Designing a minibinder against a Hymenobacter lipocalin-like protein

The target is a lipocalin-like domain-containing protein from Hymenobacter.

Target sequence: MPRLFHPYLLTLLVSGSVLSGCEKESDSLTGLAGTWKLTNRECFCAPTPVPNETVTFTNSEFSFYKAGQLSANGAYIFTEGSTCGGSTLIPVARLTYATPNHSPTDVVVTVAGNTLVLDYGIACDAPRETYKRTNTK

Starting binder: SNERYQNMSPEEQEEYDEELRALYDHLEELEEGIKELERQIAEQPDKNSPEAKQARIMYRYFKYQAEKTKEAIAELL

Predicted structure:
């Protein structure tokens, strides 16, 4: 009788794996995936010309470039957070950096057609950045 | 408005038309995704599971995106 228990354990493990894979398609509807070129930066700072900056998003990762050189990268998730330290939680992307000592960043993400807005907290004097989708199709 | 459009160059008009088309296409995708998330949320057997919580976060995000896309369309019209 003791060998009948091993087949049941294997069956239970296989069944458990199948259910967790079904949610990946909803993340593709964010419209965030792709490469975006910076066109405007609103900040509480000295006026400067718009620098040559891009960001690339995959379904789970981000990469910022300055003049074609990688400047920051990591993983992101959609979660609830705040950009201005309030008690009200809002939908944000949470950027977790590959650099070990860099704290995560919460950013409000808006994708509208070929326009991406990353709002780090313009209401509390942090930047709001506007990007246009590059022609990668 | 019609006056703003008529004052555009042909190249600007084509860019405007393409942007408006992209906005309507994305809004349509978002509305379909919102309906699918509503169904998934209603079917969750455990409302406190990580999967249920994530589906509600994505639902709030897509509702927000749809509102912003409608605002962008209204700004162009």
């Amino acid at each position: 009788m003791p060998r009948l228990f091993h087949p049941y354990l294997l069956t239970l493990l296989v069944s458990g794996s199948v259910l967790s894979g079904c949610e990946k398609e909803s993340d593709s509807l964010t419209g965030l995936a792709g490469t975006w070129k910076l066109t405007n930066r609103e900040c509480f700072c000295a006026p400067t010309p718009v620098p040559n900056e891009t960001v690339t998003f995959t379904n789970s990762e981000f990469s910022f470039y300055k003049a074609g050189q990688l400047s920051a990268n990591g993983a992101y998730i959609f979660t609830e957070g705040s950009t201005c330290g309030g008690s009200t939680l809002i939908p944000v992307a949470r950027l977790t950096y590959a650099t070990p000592n860099h704290s995560p960043t919460d950013v409000v993400v808006t994708v509208a057609g070929n326009t991406l807005v990353l709002d780090y907290g313009i209401a509390c004097d942090a930047p709001r950045e506007t990007y246009k989708r590059t022609n990668t199709k | 408005s019609n006056e703003r459009y008529q004052n555009m160059s042909p190249e600007e008009q084509e860019e405007y038309d393409e942007e408006l088309r992209a906005l309507y296409d994305h809004l349509e995708e978002l509305e379909e995704g919102i309906k699918e998330l509503e169904r998934q949320i209603a079917e969750q057997p455990d409302k406190n599971s990580p999967e249920a919580k994530q589906a509600r976060i994505m639902y709030r995000y897509f509702k927000y995106q749809a509102e912003k896309t409608k605002e962008a369309i209204a700004e162009l019209l």

None of these binders has been made or tested, so all structures and binding effects are predictions.

The first mutant, E19T/H26M/M58W/Y64V, is computed to be strongly unfavorable. In the parent sequence, helix 2 grazes target K132 through E19 and rests on target V111 through H26. On helix 3, M58 lies against target F78 and Y64 hydrogen bonds to target T110. The mutant has no reliable pose, so no single substitution can be blamed.

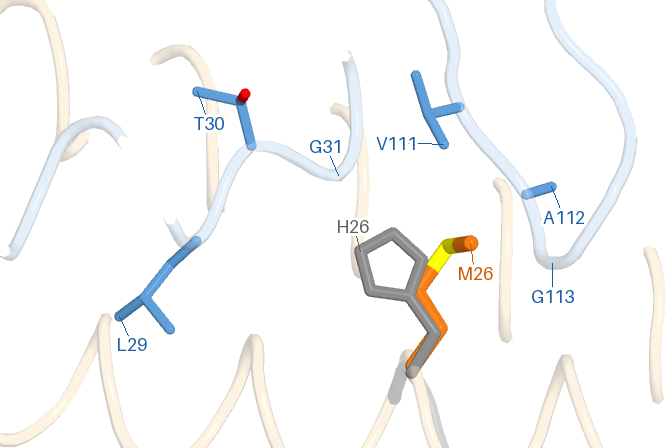
H26M (old side chain gray, new orange) overlaid on the parent pose near target T30 and V111 (blue). Throughout, dashed lines are the polar contacts of just the one model drawn; the discussion ignores those that don't recur across predictions.

L23Y comes out far behind in the prediction. This helix 2 leucine sits against target A112 and G113, and with tyrosine no dependable pose emerges. The larger, polar ring probably cannot fit so close to the target backbone.

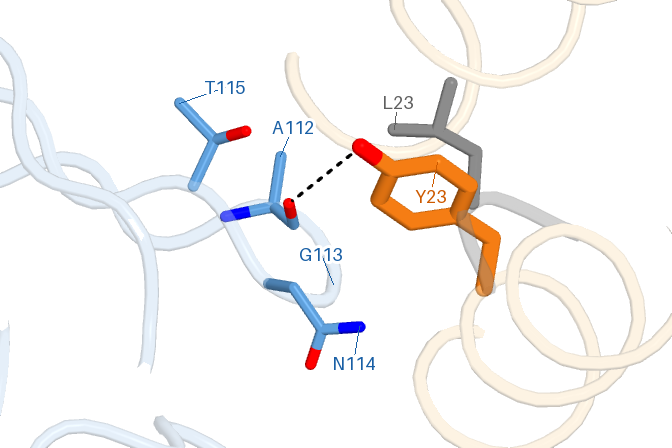
L23Y beside target A112 and G113.

I57T/F62L, on helix 3, is also computed to be very unfavorable. Threonine keeps target T79 but loses F78 and E80, while leucine keeps target T30 but loses L29. Both side chains shrink, suggesting a cost in buried nonpolar surface.

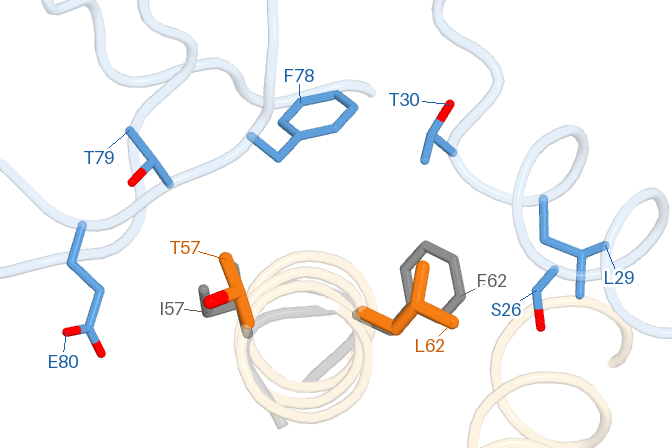
I57T/F62L with target L29, T30 and F78 to E80.

Y64R comes out ahead in the prediction and becomes the parent sequence. On helix 3, arginine retains the hydrogen bond to target T110 but gives up tyrosine's packing on target V108. These contacts do not explain the gain.

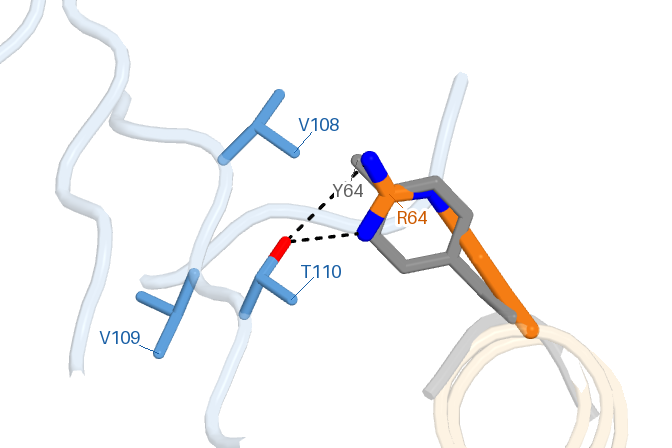
Y64R beside target V108, V109 and T110.

For E11K/E18F/L30F/E51Q, the computed effect is severely unfavorable, and the pose becomes uncertain. Binder E11 and E51 had no stable contacts, and E18 only brushed target N114. Binder L30, on helix 2, leaned on target L29, so crowding by phenylalanine is one possible cause.

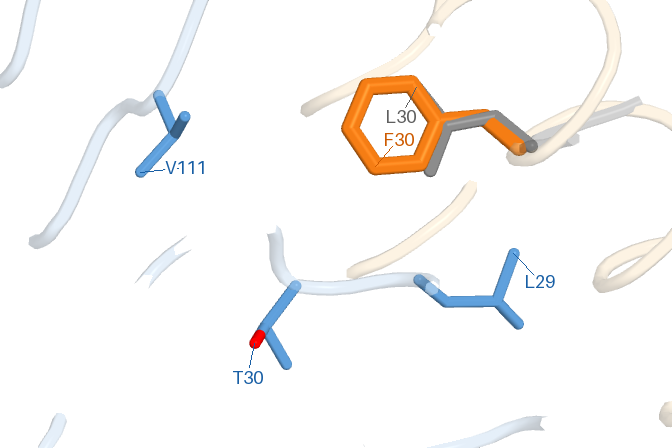
L30F overlaid on the parent pose near target L29, T30 and V111.

E19D/Q65N is computed to be favorable, and both substitutions are carried forward. Each shortens a side chain by one carbon. On helix 2, D19 keeps the hydrogen bond to target N114 and adds a salt bridge to target K132, as does nearby binder E15. On helix 3, N65 still bonds to the target V111 backbone but no longer packs on T110. Binder R60 and Y61 gain bonds to the target backbone, while R64 loses its bond to target T110. The gain may reflect this broader resettling.

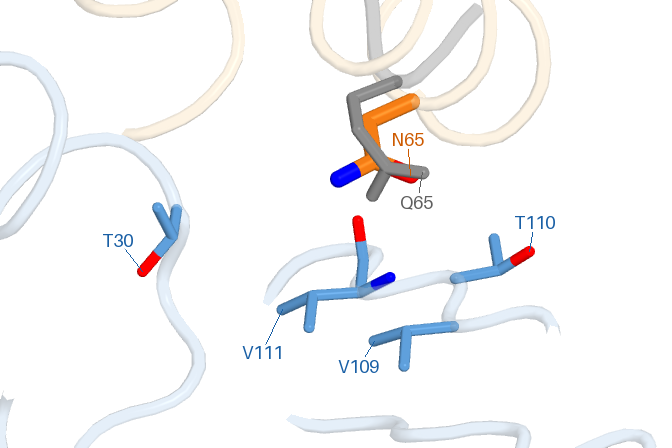
Q65N beside target V109, T110 and V111.

D19L/H26L/A55F/I57K falls far behind in the prediction, with no trustworthy pose. Leucine cannot make the polar bonds of D19, and lysine puts a charge where I57 packed on target T79 and E80. H26 had touched target V111, and A55 had no steady partner. The individual effects cannot be separated.

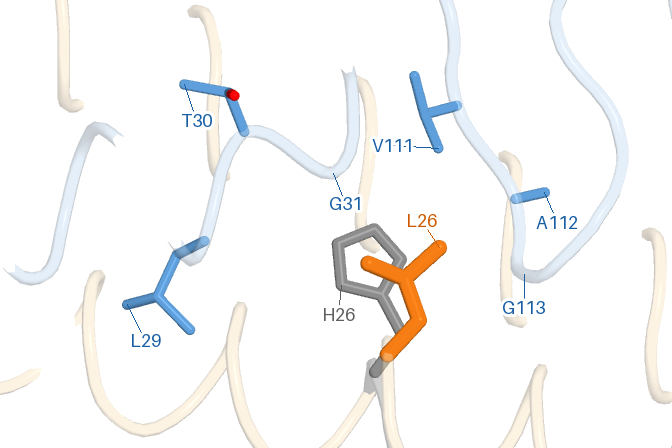
H26L overlaid on the parent pose near target T30 and V111.

E18Q/K68E is computed to be about neutral and is not kept. Binder position 18 trades packing on target T136 for glancing contact with N114 and K137. Position 68, on helix 3, packs on target T110 with either charge, suggesting that charge matters little there.

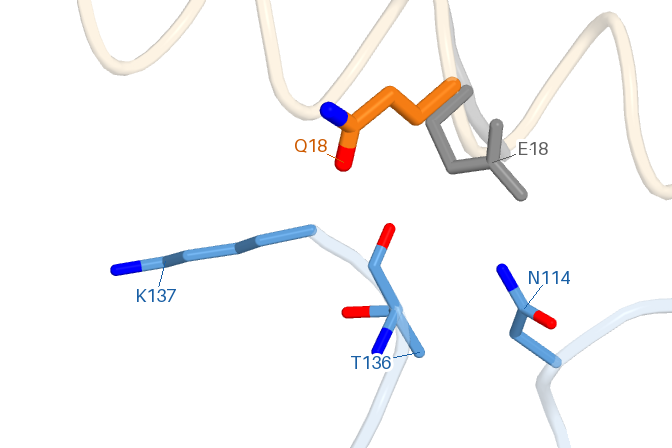
E18Q near target N114, T136 and K137.

E29Q/E51P/Y61L/K68A comes out ahead in the prediction and is adopted as the parent sequence. The pose shifts. On helix 3, Y61 had hydrogen bonded to the target T30 backbone and packed on T30, F78 and V109. Leucine instead settles among target L29, F78 and P91, a nonpolar group that suits it chemically. On helix 2, Q29 now packs on target T30, and H26 bonds to that residue's backbone. Binder A68 largely withdraws from target T110, and P51 has no steady contact. Credit belongs to the set as a whole.

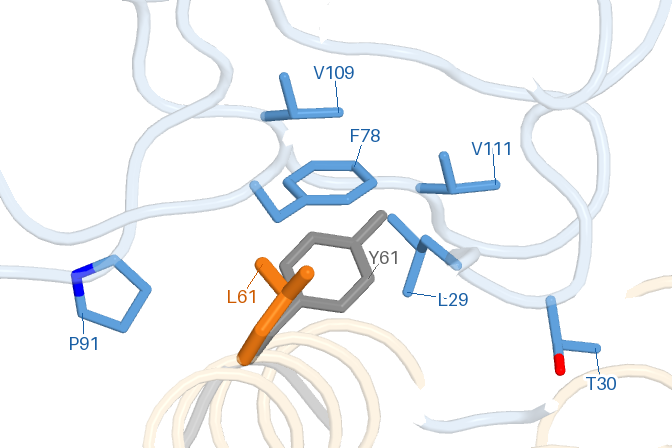
Y61L among target L29, T30, F78 and P91.

The prediction puts R60K/T69Q, on helix 3, far behind. Arginine formed a salt bridge with target E80 and a hydrogen bond to the target L89 backbone. Lysine, though still positive, keeps only the packing on P91. Q69 adds bonds to the backbone of target V111 and G113, but binder H26, Q29 and M58 lose packing contacts. New hydrogen bonds evidently do not guarantee a better design.

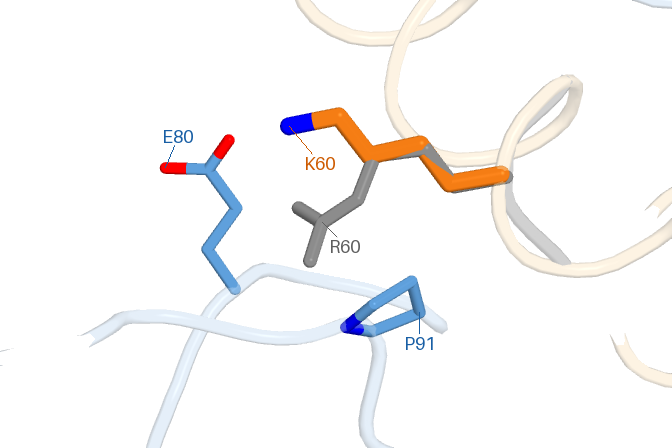
R60K near target E80 and P91, with the old binder overlaid on the new pose.

R60W/R64F is computed to be unfavorable. Tryptophan packs along target L89, I90 and P91 without the polar bonds of R60. Phenylalanine loses the bond from R64 to the target P91 backbone and only skims target V108 to T110. Binder D19 and N65 also lose hydrogen bonds, which the added packing apparently fails to offset.

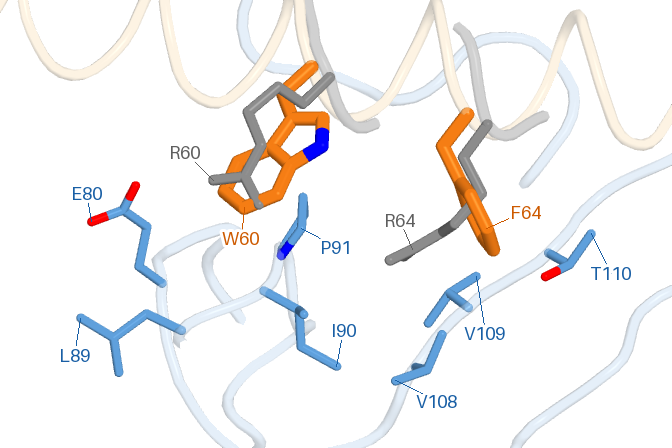
R60W/R64F near target E80, L89 to P91 and V108 to T110.

Q29E/L61F/F62L/R64K comes out behind in the prediction. The pose moves, and binder F61 takes up the old tyrosine's packing on target T30, F78 and V109. Binder E29 leaves target T30, L62 loses target E25 and L29, and K64 switches from target P91 to T110. Reduced cover over the target's L29 loop may contribute.

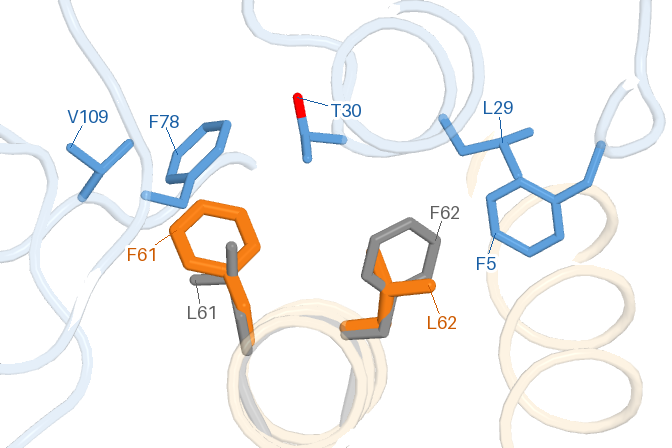
L61F/F62L near target L29, T30 and F78, with the old binder overlaid on the new pose.

D19E makes essentially no computed difference. Glutamate loses the bond to target N114 and scarcely reaches K132, and the salt bridge from binder E15 also goes. These bonds seem dispensable in this parent sequence, which stays unchanged.

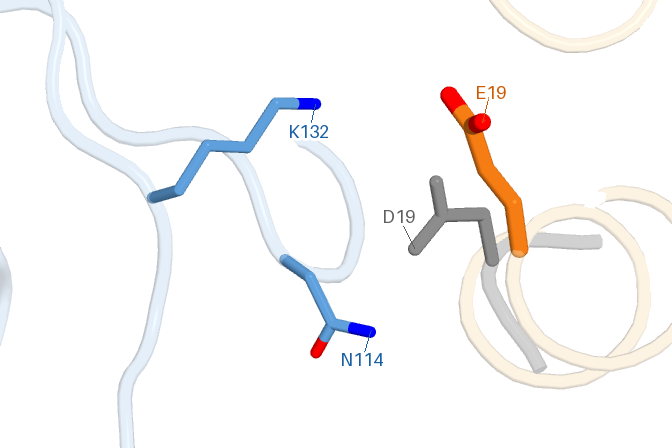
D19E beside target N114 and K132.

E18D/R60M/R64Q/T69V comes out level in the prediction and is set aside. Binder positions 18, 60 and 64 lose their polar bonds, but M60 stays on target P91, V69 stays on target A112, and I57 gains contact with P91. The salt bridge to target E80 is therefore not essential in this combination, perhaps because packing compensates.

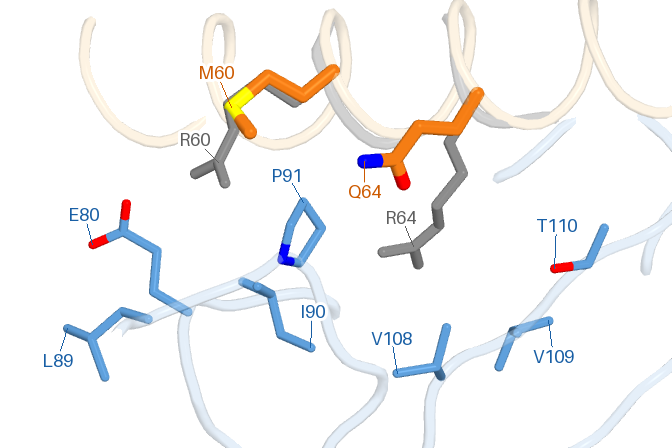
R60M/R64Q near target E80, L89 and P91.

R64D is computed to be roughly neutral, and the parent sequence stands. Aspartate reverses the charge and makes no lasting target contact, so arginine's bond to the target P91 backbone appears to add little.

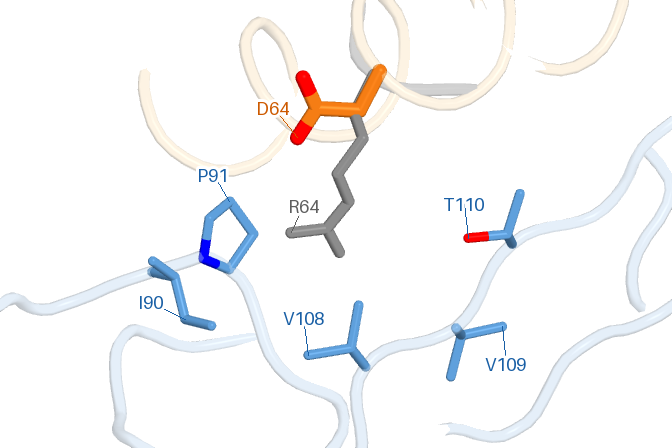
R64D near target I90, P91 and V108.

With D19E/M58L, the prediction is again about even, and neither substitution is retained. Binder E19 bridges to target K132 but loses N114. L58 exchanges target S26 and S28 for D27 while staying on F78, a ring that either nonpolar side chain can cover.

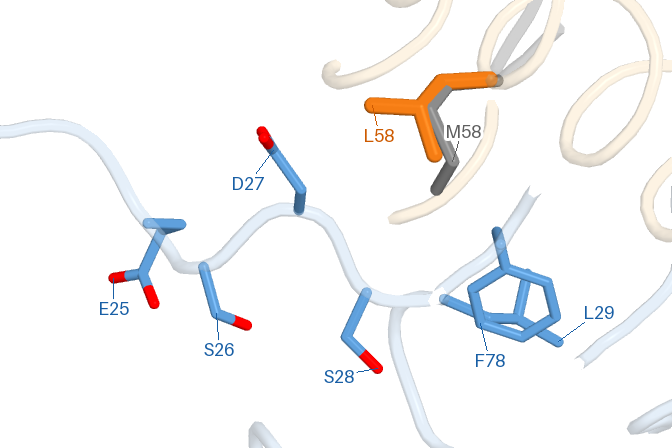
M58L near target S26 to S28 and F78.

R64Y comes out neither ahead nor behind in the prediction and is not kept. The restored tyrosine only grazes target P91, which binder I57 now packs against. Arginine's earlier advantage thus seems to depend on the surrounding sequence and pose.

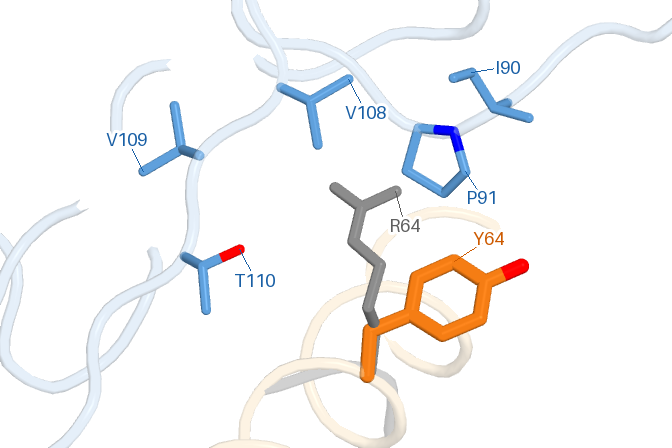
R64Y near target P91 and V108 to T110.

The best design carries E19D/E29Q/E51P/Y61L/Y64R/Q65N/K68A. It comes out far ahead of the starting binder in the prediction, with a confidently modelled interface.

Final binder: SNERYQNMSPEEQEEYDEDLRALYDHLEQLEEGIKELERQIAEQPDKNSPPAKQARIMYRLFKRNAEATKEAIAELL

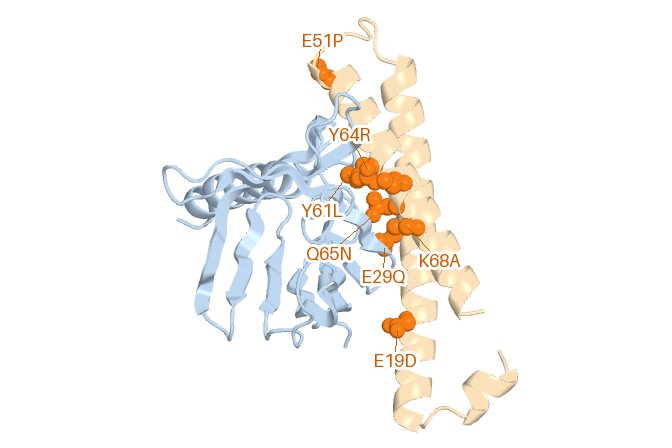
The final complex, with the target pale blue, the binder pale orange and the substituted side chains as orange spheres.

The predictions favor nonpolar packing from helix 3 across target L29, T30, F78 and P91, supplied by I57, methionine or leucine at 58, L61 and F62. Mutants that shrink binder position 62 fall behind, though always with other substitutions present. On helix 2, the clearest preference is for leucine over tyrosine at position 23, facing target A112 and G113. Neighboring H26 is worth keeping, although it is only replaced in combinations.

Around this packing, the favored design bonds to exposed target backbone, using Q54 at target S26 and F78 and N65 at target V109 and V111. Arginine at binder position 60 complements target E80, and methionine is tolerated there in one combination. An acidic residue at binder position 19 suits target K132, with either length acceptable. Position 64 is permissive in the final pose, and position 68 appears not to need a positive charge. The predictions argue against added bulk at position 23 and against trading away packing at positions 57 and 62.